The target was an ESAT-6-like protein from Actinomycetota.

Target sequence: MSMYGANPEQLARLGTTLKQQMETINSLMGTVTSVLGGTTWVGPARDQFEGDWNSTFRSALNRLSQAFEAAGQDCVLRSQDLQRVMGAR

Starting binder sequence: PSPEELKELLRELPEARAELKEIIRLVKAYIKAAAAAAAGGHGGGAPPPDESKFIRMLRLLASLLKRYYEIIRILMEIIEEEEEEEEEEEEEEQ

Here is the predicted structure of the unmutated complex.
Amino acid sequence: MSMYGANPEQLARLGTTLKQQMETINSLMGTVTSVLGGTTWVGPARDQFEGDWNSTFRSALNRLSQAFEAAGQDCVLRSQDLQRVMGAR
Amino acid sequence: PSPEELKELLRELPEARAELKEIIRLVKAYIKAAAAAAAGGHGGGAPPPDESKFIRMLRLLASLLKRYYEIIRILMEIIEEEEEEEEEEEEEEQ
Repeated sequence: MSMYGANPEQLARLGTTLKQQMETINSLMGTVTSVLGGTTWVGPARDQFEGDWNSTFRSALNRLSQAFEAAGQDCVLRSQDLQRVMGAR
Repeated sequence: PSPEELKELLRELPEARAELKEIIRLVKAYIKAAAAAAAGGHGGGAPPPDESKFIRMLRLLASLLKRYYEIIRILMEIIEEEEEEEEEEEEEEQ
């Protein structure tokens, strides 16, 4: 284990945890969109909130969500590859 | 990746997710309160109700982003270590 760093089970757990993070980030972004669109709220305060959200947070969260999905998929694929080499001979 | 780095990520990610769920709850509450105040006859120009909760929400979001940037930095180190270790494993069966 220490000679390799992570074993296949640890890589699979990390991959799953990273994808859960991606899903929760997407849930936040979807929740803001849904509540903002489903609530009758008009005026400059609403426009400012939506502007601050989009300019500061949504794009950063979307990039992080994509990064977590990609890293999670990489961990899962590496775990599967190690299992084929080590276990399924 | 090292066992220490993996343990750190497995601890940090659930904590960040818990903060994210709290932020989801606060955003929903804030938007609904602001909409109710606007419908109550205050046209534009009026600040949102409970401005301290809005500022608190923004501070939580900013703190969350800082935490995520640290997590990404650790992930990049892990990926580089995995690539180096793959090259060494090919010769173990001699």

All structures and binding effects described here came from prediction, and none from laboratory measurement.

The first mutant carried I23M, in the binder's first helix, where isoleucine lay against the target's L28. The binder ended up with about the same predicted affinity, so the starting design remained the current lead. Methionine reached the same leucine, suggesting that either hydrophobic shape fitted.

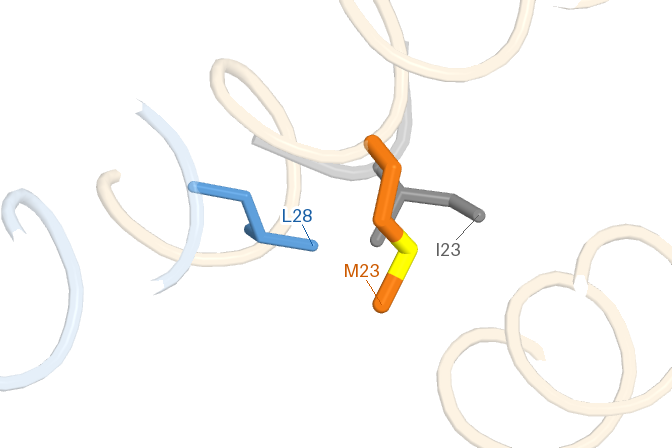
I23M beside the target's L28, with the old side chain gray, the new one orange and target residues blue. The close-ups each come from a single predicted structure, whose polar contacts are dashed; only those that persist from model to model count as bonds in the text.

The next mutant paired A35D, at a first-helix alanine resting on the target's W41, with E89A, at a second-helix glutamate without a stable contact. It performed worse than the current lead in prediction and could not be placed reliably on the target. Pressing a charged aspartate against tryptophan may have been costly, though neither mutation was isolated.

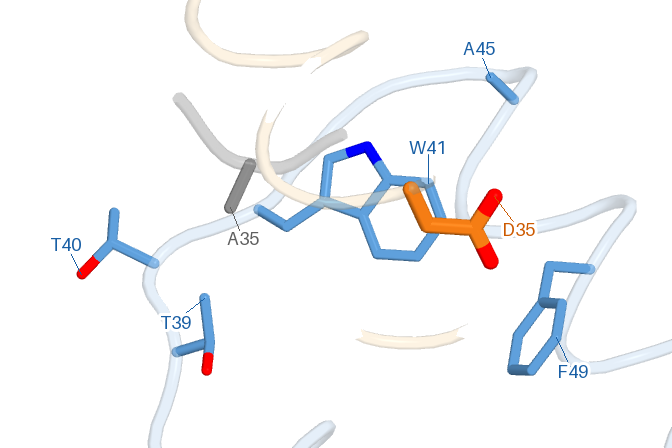
A35D, overlaid on the earlier design's pose, near the target's T39, T40, W41, A45 and F49.

A34M replaced another alanine touching the target's W41, while L65I changed a second-helix leucine lying against its F57, A60 and L61. The result was a large gain in predicted affinity, and this mutant became the current lead. M34 stayed on W41, I65 added the target's L64, and the binder's P14 met the target's T17. Fuller hydrophobic packing at either mutated site could explain the gain.

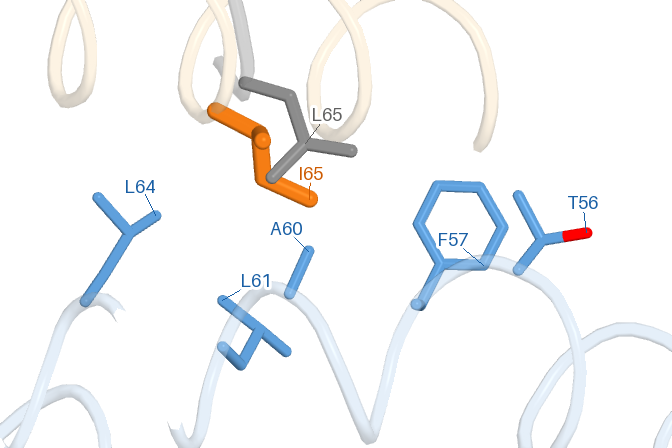
L65I among the target's T56, F57, A60, L61 and L64.

L6V shortened a first-helix residue touching the target's A6, Q10 and L14. Alongside it, Y68N replaced a second-helix tyrosine that hydrogen-bonded to the target's Q21 and leaned on Q21, I25, L64 and F68. Incorporating both reduced predicted affinity. V6 kept its partners, and N68 kept the hydrogen bond but no longer packed against Q21 or I25. Losing the ring was a plausible cause, although contacts also changed along the first helix.

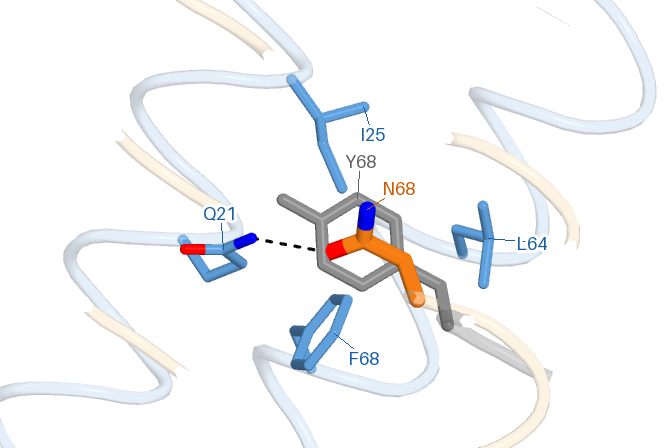
Y68N with the target's Q21, I25, L64 and F68.

L6S put a polar residue in place of that same leucine, and F54W enlarged a second-helix ring resting on the target's F49. Taken together, they appeared neutral for predicted binding. S6 made no lasting contact, while W54 stayed on F49 and the binder's K28 and K32 picked up the target's V35. Either L6 mattered little or the other changes compensated.

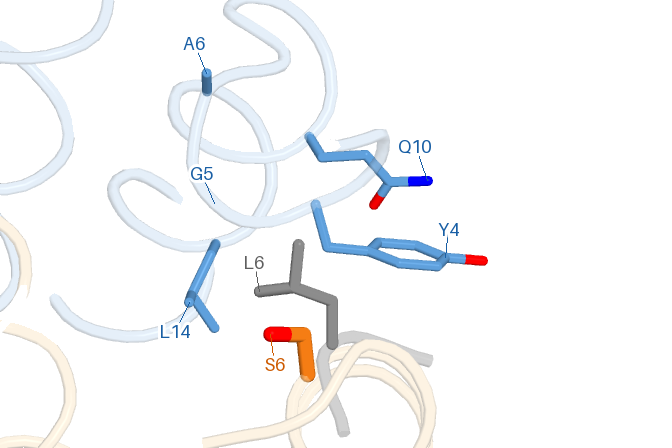
L6S near the target's Y4, G5, A6, Q10 and L14.

A38K lengthened a first-helix alanine that only grazed the target's W41 and V42. With lysine swapped in, the binder was predicted to be weaker. K38 lay against V42 and hydrogen-bonded to its backbone, while the target's F49 traded the binder's I31 for M57. The new bond may not have repaid the disturbed packing nearby.

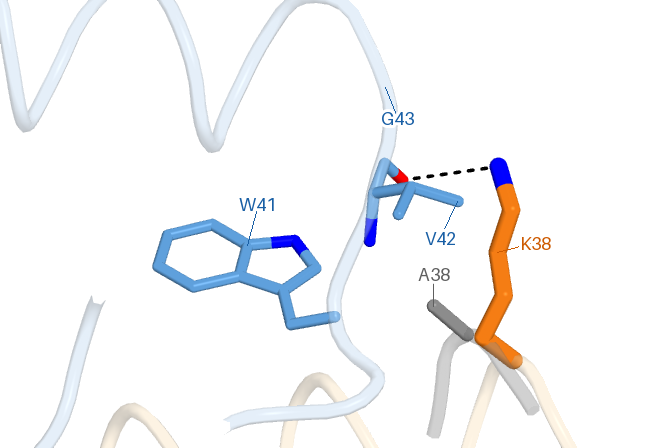
A38K beside the target's W41, V42 and G43.

L10I altered a first-helix leucine touching the target's R13 and L14. The binder ended up with about the same computed affinity. Isoleucine retained only L14, so the contact with R13 seemed dispensable.

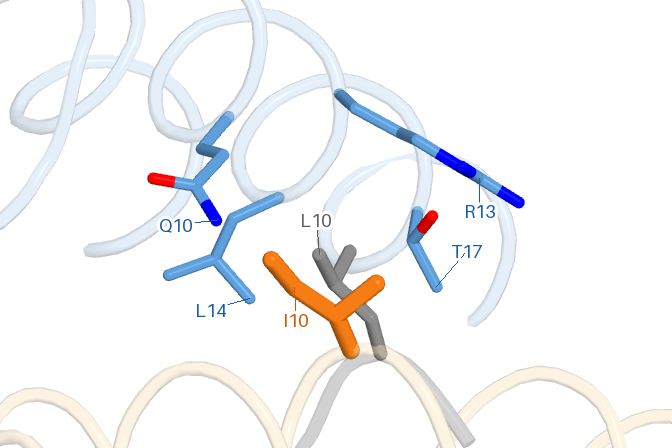
L10I with the target's Q10, R13, L14 and T17.

R17L removed a first-helix arginine that lay along the target's Q20 and T24 and hydrogen-bonded to T24. It came with I71F, at a second-helix residue just brushing the target's F68. Against the target, this mutant was predicted to perform far worse than the current lead, and no reliable binding arrangement emerged. Leucine could not supply arginine's hydrogen bond, and phenylalanine may have crowded the interface, but their effects could not be separated.

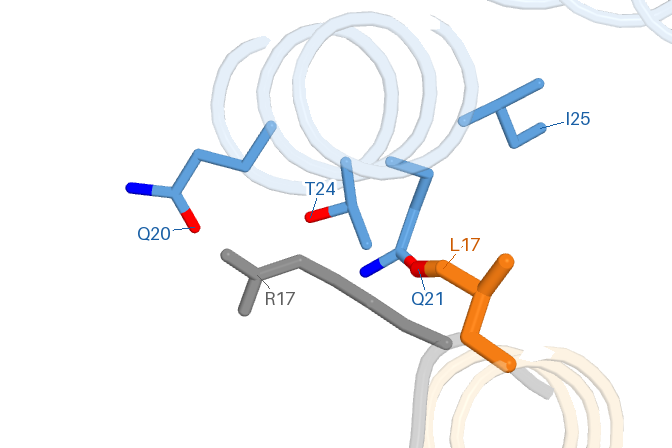
R17L near the target's Q20, Q21, T24 and I25.

A16L enlarged a first-helix residue at the fringe of the target's Q21, and E85Q neutralized a second-helix glutamate that skimmed its S2 and M3. The pair gave a gain in predicted affinity and was carried forward as the current lead. L16 still only grazed Q21, Q85 had no persistent partner, and the binder's I79 now met the target's D74. These contacts did not readily explain the improvement.

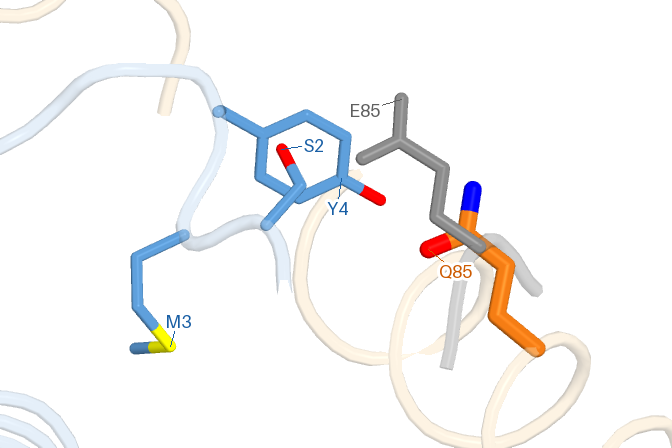
E85Q near the target's S2, M3 and Y4.

P1I changed the binder's first residue, loosely touching the target's M3 and Y4, while E86I changed a second-helix glutamate then lacking a steady partner. Incorporating them did not appreciably alter predicted affinity. I1 brushed the target's M1, M3 and Y4, and I86 remained unengaged, so the added hydrophobic surface apparently found little to cover.

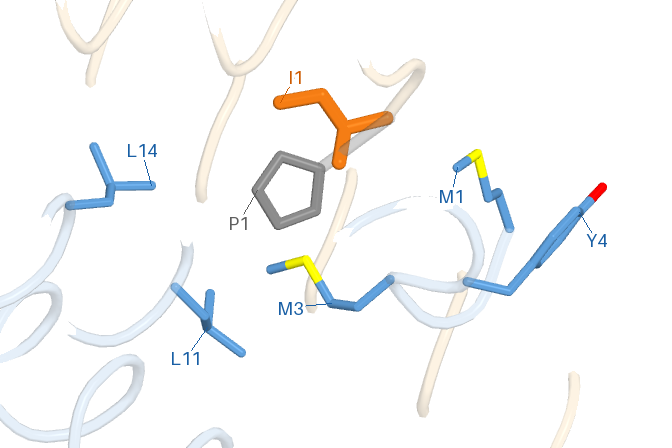
P1I with the target's M1, M3, Y4, L11 and L14.

Y68N came next as a single mutation, again removing the tyrosine that bonded to the target's Q21 and packed against Q21, I25, L64 and F68. Taken on its own, it was predicted to disfavor binding. N68 held only L64 and F68, the binder shifted, and its P3 and L6 lost their contacts near the target's N-terminus. Both Y68N mutants fared worse, with or without the hydrogen bond, which pointed to the ring's packing as important.

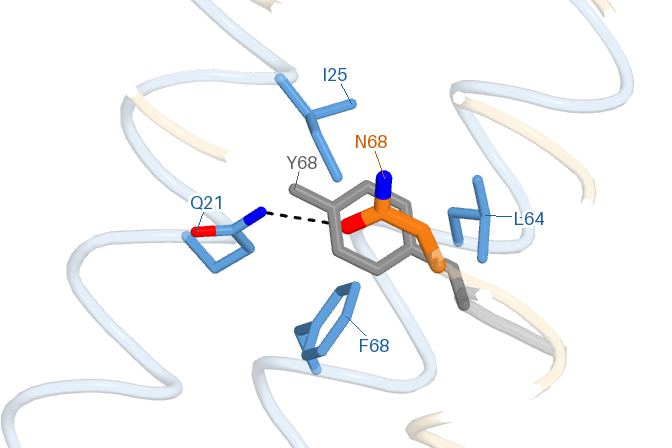
Y68N alone, among the target's Q21, I25, L64 and F68.

P3S replaced a first-helix proline on the target's G5, and Y69I a second-helix tyrosine on its A60 and L64. With both swapped in, modelled binding stayed about level with the current lead. S3 only skimmed the target's Q10, while I69 kept L64. Unlike its neighbor at 68, this tyrosine seemed replaceable, at least by another hydrophobic residue.

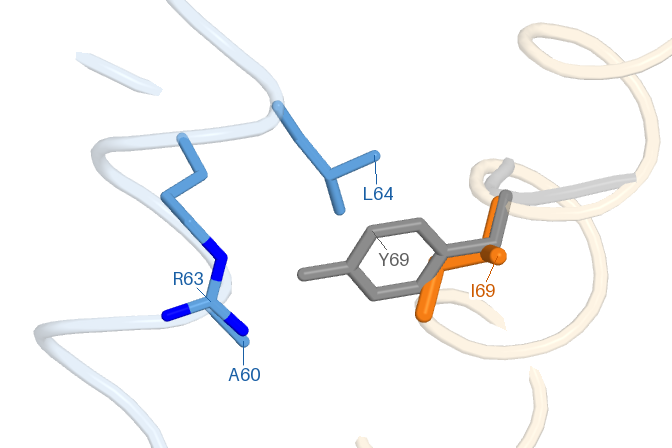
Y69I beside the target's A60, R63 and L64.

L10I, at the leucine touching the target's R13 and L14, was then combined with L58I, at a second-helix leucine on its F57. The binder ended up with roughly unchanged predicted affinity. I10 touched the target's Q10 and L14, and I58 kept F57, suggesting that both sites tolerated different branching.

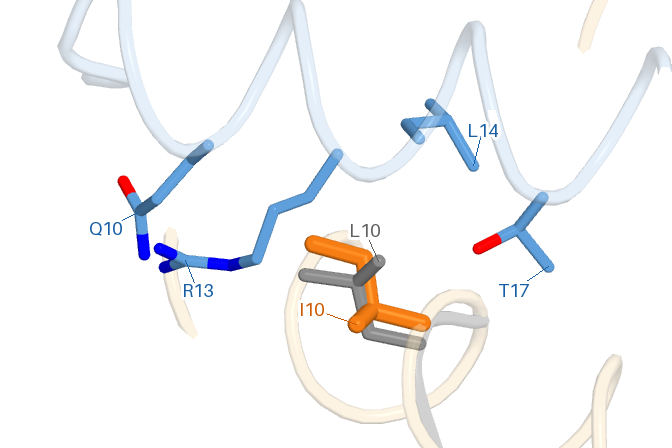
L10I, from the double mutant, with the target's Q10, R13, L14 and T17.

I24V trimmed a first-helix isoleucine seated against the target's S27, L28 and T31, while M76L replaced a second-helix methionine in marginal contact with its A71. This form performed far worse than the current lead in prediction. V24 lost S27, L76 had no stable contact, and the binder's L6 left the target's L14. Looser packing at 24 may have contributed, but these modest changes did not account for so large a drop, and neither mutation was tested alone.

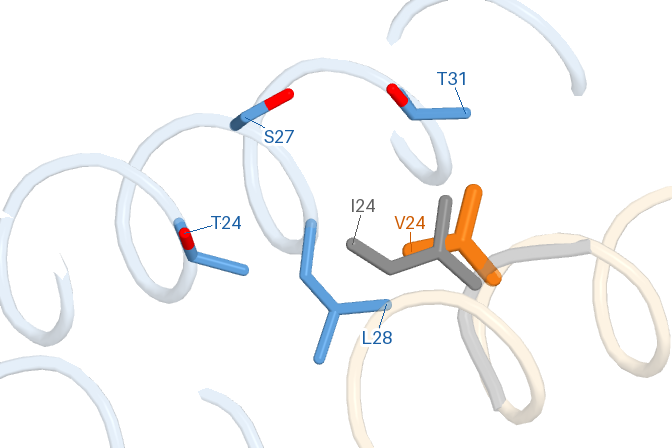
I24V against the target's T24, S27, L28 and T31.

S2K altered a serine in the binder's N-terminal loop that just reached the target's Y4. The calculation showed essentially no change in affinity. Lysine found no regular partner, consistent with a peripheral position.

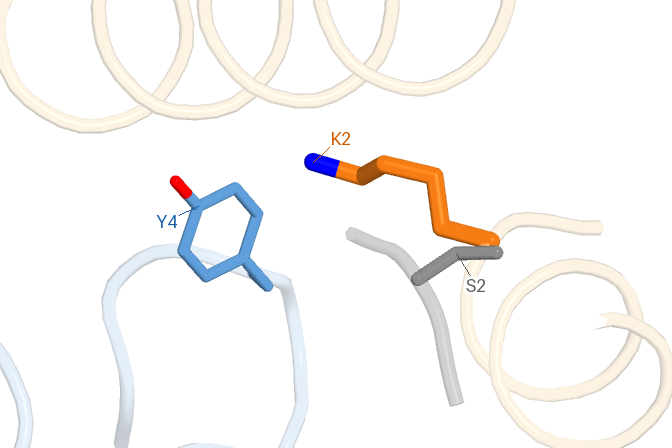
S2K near the target's Y4.

E82V replaced a second-helix glutamate that touched the target's Y4 and R78 and formed a salt bridge with R78. Incorporating it boosted predicted affinity, making this mutant the current lead. Valine gave up the salt bridge but packed against the target's L11, R78 and L82, and the binder's P1 gained a backbone hydrogen bond to the target's A6. Covering two leucines was probably worth more than the ion pair.

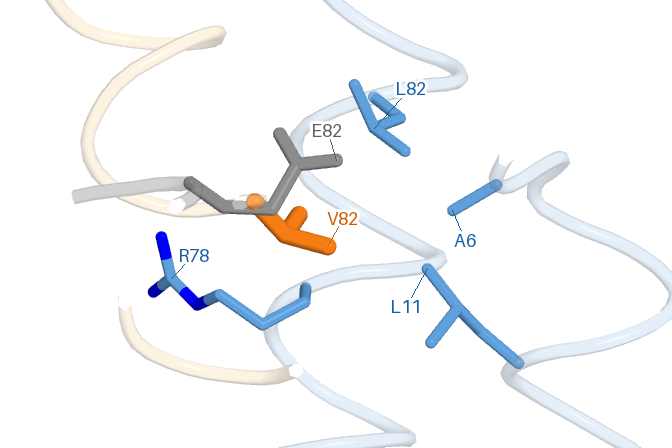
E82V, with the old binder overlaid on the new pose, among the target's A6, L11, R78 and L82.

The best design overall carried A16L, A34M, L65I, E82V and E85Q. It was predicted to bind far better than the start, with a confidently modelled interface.

Final binder sequence: PSPEELKELLRELPELRAELKEIIRLVKAYIKAMAAAAAGGHGGGAPPPDESKFIRMLRLLASLIKRYYEIIRILMEIIEEVEEQEEEEEEEEQ

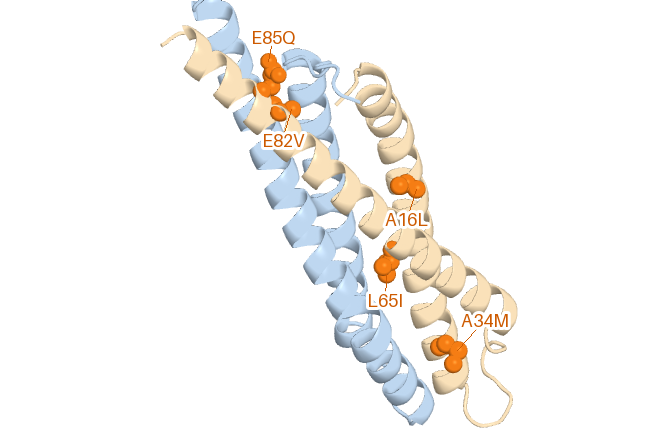
The final complex, with the target pale blue, the binder pale orange and side chains differing from the start as orange spheres.

The predictions favored a long, mostly hydrophobic face spanning both binder helices. At one end, the binder's I31, M34 and A35 covered the target's W41, with F54 on its F49. In the middle, the binder's L61 and I65 met the target's F57, and I24 met its L28. Methionine at 34 and isoleucine at 65 were favored as a pair. Further along, the predictions preferred tyrosine to asparagine at binder position 68, facing the target's Q21, I25, L64 and F68, and valine to glutamate at 82, facing its L11 and L82. Polar support came from the binder's R17 on the target's T24, and from E86 and E90 pairing with its R78 and R84.

Binder positions 2, 10 and 23 tolerated the substitutions tried, as did 1, 3, 6, 54, 58, 69 and 86 in certain double mutants. The predictions argued against Y68N and A38K individually, and against A35D with E89A, R17L with I71F, and I24V with M76L as pairs. On that less direct evidence, they favored keeping position 35 small and uncharged, arginine at 17 and the full isoleucine at 24.